A glutamate on a helix of the target, a FlgN family protein from Burkholderia, sat at the heart of this site, hydrogen-bonded to the backbone of a nanobody's CDR2 loop. Every structure and binding outcome described here was computed rather than measured.

Target sequence: MTRKEAFSRMLAGLEADRSRCEELRGLLEQQFDAALRRDGSLLMAAGSAIRALVQALGTSHEARRQCARVLAAPKRPASMSELCALLRGAARDALTLEWQSFDALMCECRRLNQRNATVLMSQFEIVQRVLHGESDTYVHP

Starting nanobody: QLQLVESGGGLVQAGGSMRLSCAASRNIDSYFMGWHRQAPGKQRELVAKIGTYLTDYADSVKGRFTISRDNTKNTVYLQMNSLKVEDTAVYYCAAGRGVSGFDYWGQGTQVTVSS

In silico complex, binder last:
Amino acid sequence: MTRKEAFSRMLAGLEADRSRCEELRGLLEQQFDAALRRDGSLLMAAGSAIRALVQALGTSHEARRQCARVLAAPKRPASMSELCALLRGAARDALTLEWQSFDALMCECRRLNQRNATVLMSQFEIVQRVLHGESDTYVHP
Amino acid sequence: QLQLVESGGGLVQAGGSMRLSCAASRNIDSYFMGWHRQAPGKQRELVAKIGTYLTDYADSVKGRFTISRDNTKNTVYLQMNSLKVEDTAVYYCAAGRGVSGFDYWGQGTQVTVSS
Repeated sequence: MTRKEAFSRMLAGLEADRSRCEELRGLLEQQFDAALRRDGSLLMAAGSAIRALVQALGTSHEARRQCARVLAAPKRPASMSELCALLRGAARDALTLEWQSFDALMCECRRLNQRNATVLMSQFEIVQRVLHGESDTYVHP
Repeated sequence: QLQLVESGGGLVQAGGSMRLSCAASRNIDSYFMGWHRQAPGKQRELVAKIGTYLTDYADSVKGRFTISRDNTKNTVYLQMNSLKVEDTAVYYCAAGRGVSGFDYWGQGTQVTVSS
């Protein structure tokens, strides 16, 4: 794989990942609504789709790391900011913009996931108490 | 450049069903696809949208309409059940890279629901 090919694949991958993050954001909102409505069918469907998207983002991350190694060789940047600093002109600007756009969406998705985890954990705690609850608390002889 | 062609519109009685199709001139795997409609004298409104996993609907059509896609045929469908007179509109297929923007539009297909 040439450096030109690595750059092109990296840009295309970040663009696809940005689209994946926009979809993930929508699914996280649907998951939140399903949790509030106690709609188990919709909650399961949203959860399955979220897991599939997270897996795709992970696979894309590994592909991006391979492209970064080719593009930066023989250097080994520790971050995307460092990688972008190795580039010049339009290439640097294009990669920086795509990365910043993707990173912003990832931050928003992390925020929504934390919000959803709070609601879902509360439901888990309620269910746990019913099934094993404070009635399962033993009084020692 | 992406071209979109709608088909399947026509006249249908209230309570009936109709399926719209949207053929794309090239691969649509990476696009959000959507159906919009515009009734006479009204603004165009989003009816349904679909990504790889996300589907979303306007409240007025939830439970009655289903969006789907067949990426191997570069085609998007809108199955419309339990049609109402207020569903009468020109229906447009649209495509874009994000949920908030559609860059490519079809010419539209008329759907008329009679009582």

Numbering runs sequentially along each chain, not by an antibody scheme, making that glutamate E23. Each candidate was built on the current lead, initially the starting nanobody, and compared with it.

Against the target, the T52→G candidate was predicted to perform on par with the current lead, which stayed in place. This CDR2 position hydrogen-bonded to target E23 through its backbone, and glycine kept that bond. The threonine side chain therefore seemed to contribute little.

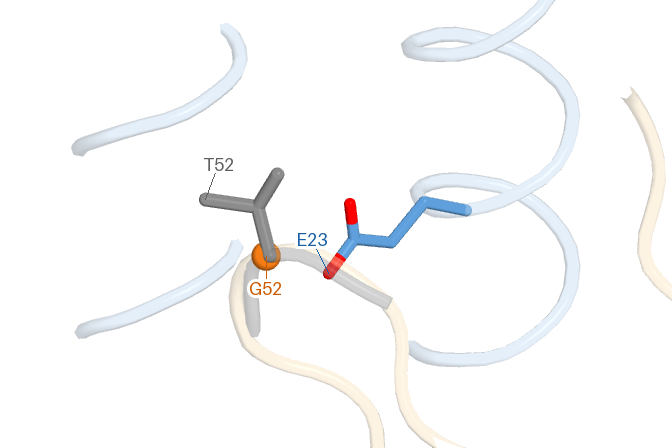
T52→G beside target E23, with the old side chain in gray, the new one in orange and target residues in blue. Here and below, any dashes link polar atoms that lie close in one sampled model; some don't hold up in repeat predictions, and the text doesn't count them.

Y53→L in CDR2: a probable impairment, according to the prediction. The tyrosine had made a backbone hydrogen bond to target E23 while resting against E23, A49, A52 and L53. With leucine, the nanobody could not be placed reliably. A shorter, branched side chain may have been unable to span that patch.

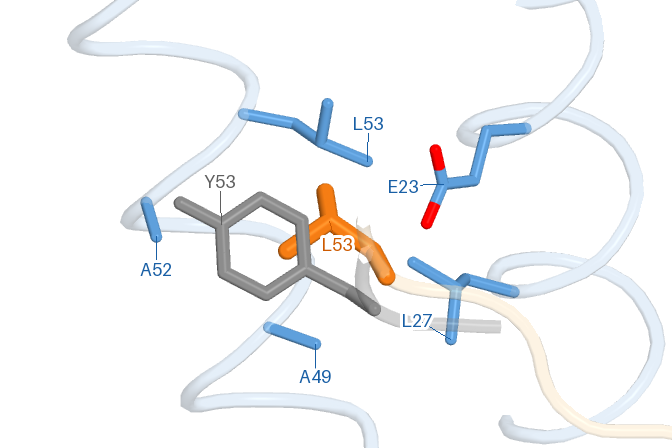
Y53→L overlaid on the earlier design's pose, with target E23, L27, A49, A52 and L53.

L54→F weakened predicted binding. This CDR2 leucine had nestled against target E23, G26, L27 and Q30, its backbone also bonded to E23. Phenylalanine gave no convincing complex. A glycine leaves a shallow hollow on a helix, and the one at G26 perhaps could not accommodate a rigid ring.

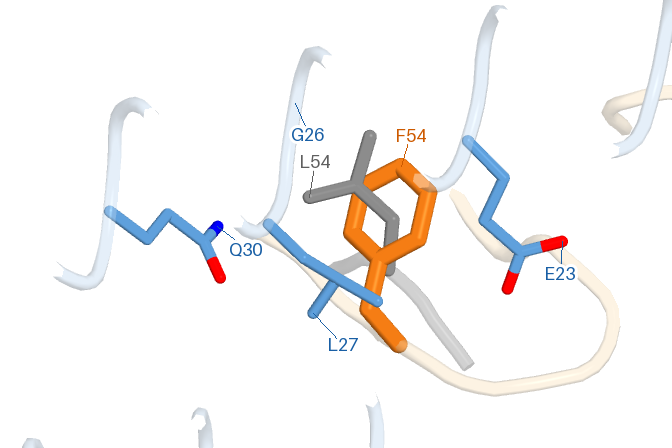
L54→F with target E23, G26, L27 and Q30.

The L54→S candidate was computed to perform worse than the current lead. Leucine's contacts around target G26 and L27 gave way to an uncertain binding mode. Serine is small and polar, and presumably left that nonpolar surface uncovered.

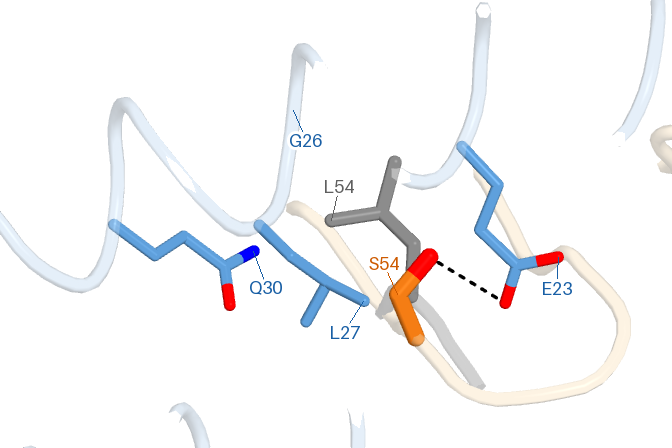
L54→S with target E23, G26, L27 and Q30.

Y53→H: a likely setback for modelled binding. No dependable arrangement emerged to replace the tyrosine's packing across target A49, A52 and L53. Histidine is aromatic but smaller and more polar, which suggested that a ring alone was not enough.

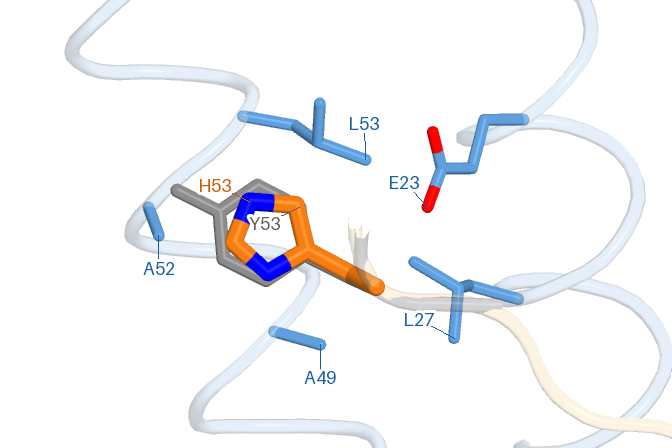
Y53→H with target E23, L27, A49, A52 and L53.

D56→Y lowered the expected affinity. The CDR2 aspartate had only grazed target Q30, yet tyrosine left the nanobody's placement in doubt. So marginal a contact did not explain the loss, a reminder that peripheral positions are not always free to change.

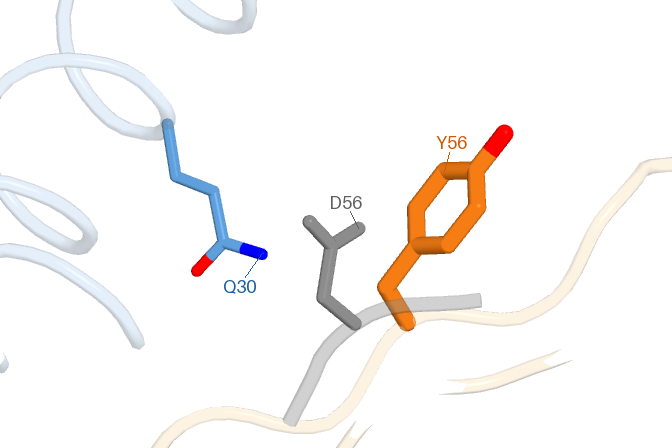
D56→Y beside target Q30.

Against the target, the L54→H candidate fared worse in the prediction than the current lead, still the starting nanobody. Where leucine had fitted between target E23 and Q30, histidine yielded no trustworthy fit. Taken with phenylalanine and serine, this implied a need for both leucine's shape and its nonpolar character.

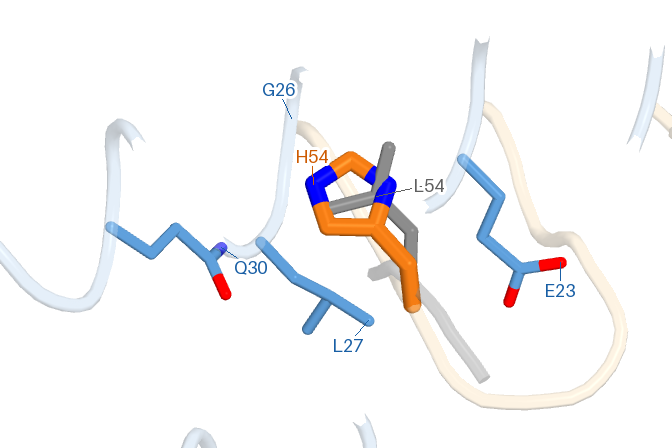
L54→H with target E23, G26, L27 and Q30.

G98→S in CDR3: a large predicted improvement, and the candidate became the current lead. Glycine had only brushed target E22, whereas serine hydrogen-bonded to it. A hydroxyl is a good partner for a carboxylate, and replacing glycine may also have steadied the loop. The gain came even though binder Y53 lost its contact with target A49.

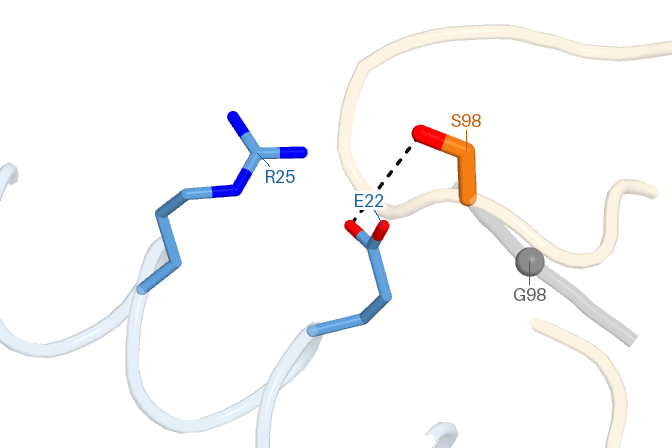
G98→S with target E22 and R25.

S100→D improved computed binding and was carried forward alongside S98. This CDR3 serine had scarcely reached target R25, but aspartate formed a salt bridge with it. Giving the positive arginine a negative partner was the likely source of the gain. Binder Y53 also regained its contact with target A49.

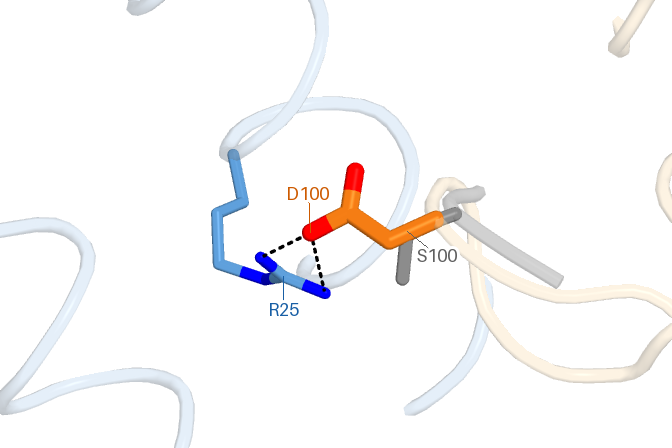
S100→D beside target R25.

The F32→Y candidate was predicted to perform far worse than the current lead. In CDR1, phenylalanine had lain against target E22 and E23. Tyrosine kept the E23 contact and hydrogen-bonded to the backbone of target S19, but no longer leaned on E22. Elsewhere, binder Y53 parted from target A49, binder V99 from target G26, and binder S98 lost a hydrogen bond it had by then formed with target R25. Accommodating the hydroxyl apparently cost more than the new bond returned.

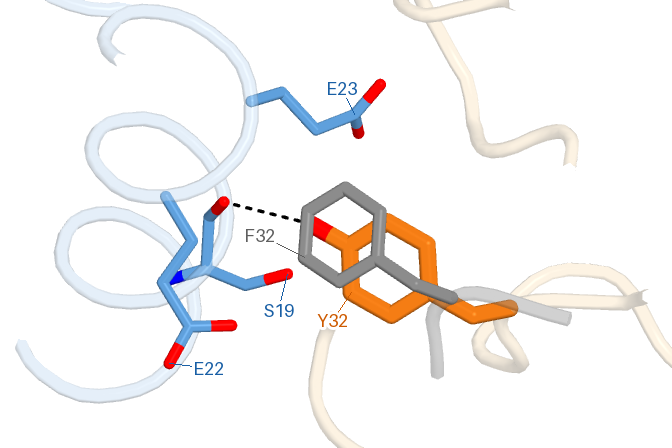
F32→Y with target S19, E22 and E23.

F32→S: a severe impairment in the computed ranking. The ring that had covered target E22 and E23 was gone, and no well-defined complex resulted. Glutamates have nonpolar stems beneath their charged tips, and serine was probably too small and polar to sit against them.

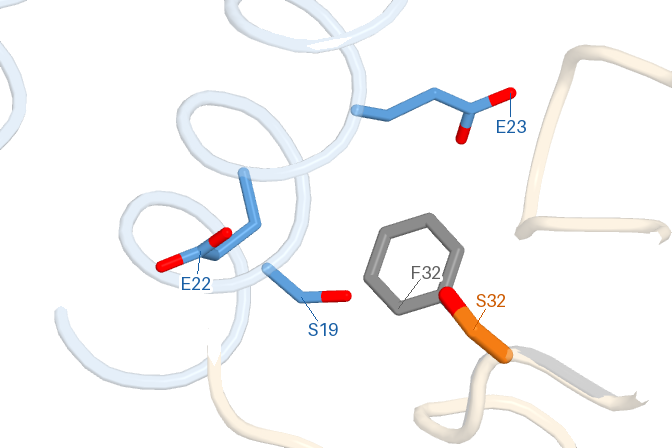
F32→S overlaid on the earlier design's pose, with target S19, E22 and E23.

T52→R sharply weakened predicted binding. Threonine had supplied a backbone hydrogen bond to target E23, while the arginine candidate found no reliable orientation. Although a positive charge near a glutamate looks attractive, the long side chain may have crowded the loop's close approach to the helix.

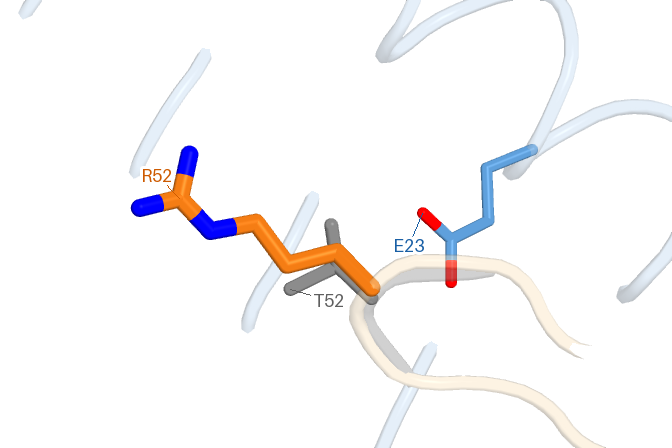
T52→R overlaid on the earlier design's pose, with target E23.

Against the target, the T52→N candidate was modelled as better than the current lead and replaced it, retaining S98 and D100. Asparagine made the same backbone bond to target E23. Meanwhile, packing disappeared between binder Y53 and target A49, binder L54 and target E23, and binder V99 and target E22. These contacts did not account for the improvement.

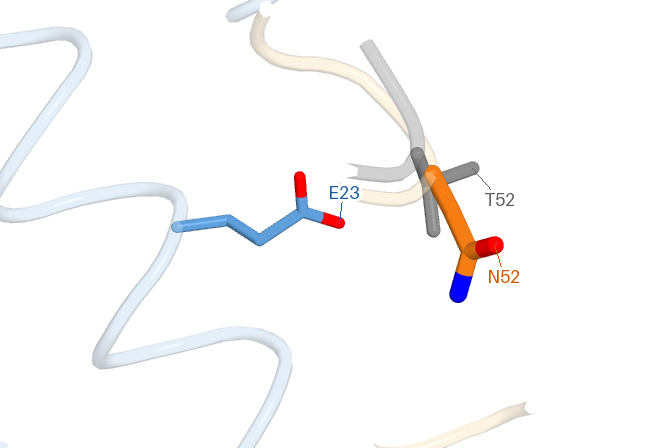
T52→N beside target E23.

R97→Y in CDR3: a large predicted impairment. The arginine had formed a salt bridge with target E15. Despite their like charges, it had also lain against target R18 and made a backbone hydrogen bond to it. Tyrosine left the binding mode unresolved, plausibly because a neutral ring could not replace the charge pairing with E15.

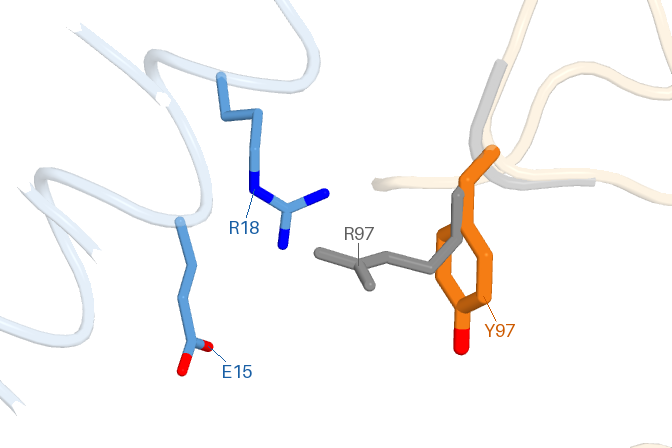
R97→Y with target E15 and R18.

F32→Y, now on the lead carrying N52, again greatly weakened computed binding. Tyrosine once more traded packing against target E22 for a hydrogen bond to the S19 backbone. Binder L54 and V99 regained target E23 and E22, respectively, but lost Q30 and G26, and binder S30 lost its backbone bond to target S19. In both backgrounds, the added hydroxyl seemed to disturb the neighbouring loops.

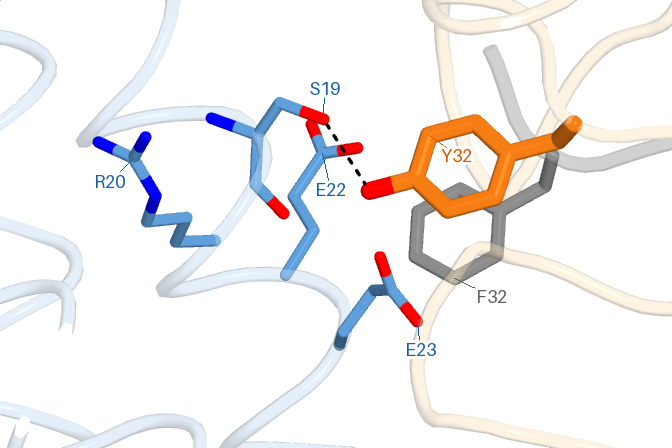
F32→Y with target S19, R20, E22 and E23.

The best design overall carried T52→N + G98→S + S100→D. It was predicted to bind far better than the starting nanobody, with a confidently modelled interface.

Final nanobody: QLQLVESGGGLVQAGGSMRLSCAASRNIDSYFMGWHRQAPGKQRELVAKIGNYLTDYADSVKGRFTISRDNTKNTVYLQMNSLKVEDTAVYYCAAGRSVDGFDYWGQGTQVTVSS

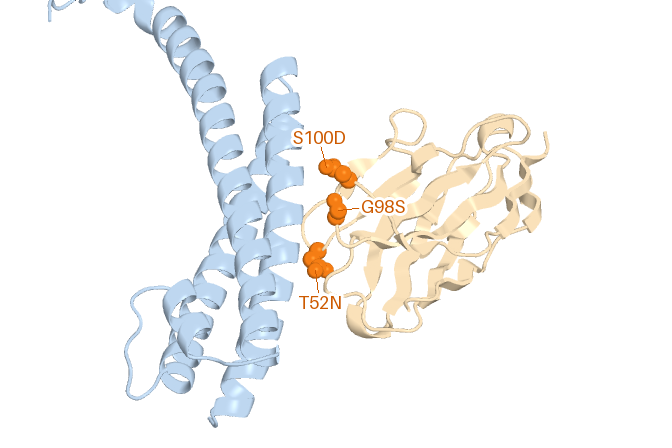
The whole final complex, with the target in pale blue, the binder in pale orange and side chains that differ from the start as orange spheres.

The predictions favored a binder whose CDR2 backbone hydrogen-bonded to target E23 from positions 52 to 54 and to Q30 from position 55. Around that anchor, they preferred binder F32 over target E22 and E23, binder Y53 against target A52 and L53, and binder L54 over target G26 and L27. Asparagine did best at binder position 52, for reasons the contacts left unclear.

In CDR3, the predictions favored partners for the target's charges: arginine at 97 for E15 and aspartate at 100 for R25. Serine at 98 brought the largest computed gain, although its bond to target E22 was not among the final design's contacts. The swaps to avoid were tyrosine or serine at binder position 32, arginine at 52, smaller side chains at 53, rings or polar groups at 54, and tyrosine at 56 or 97.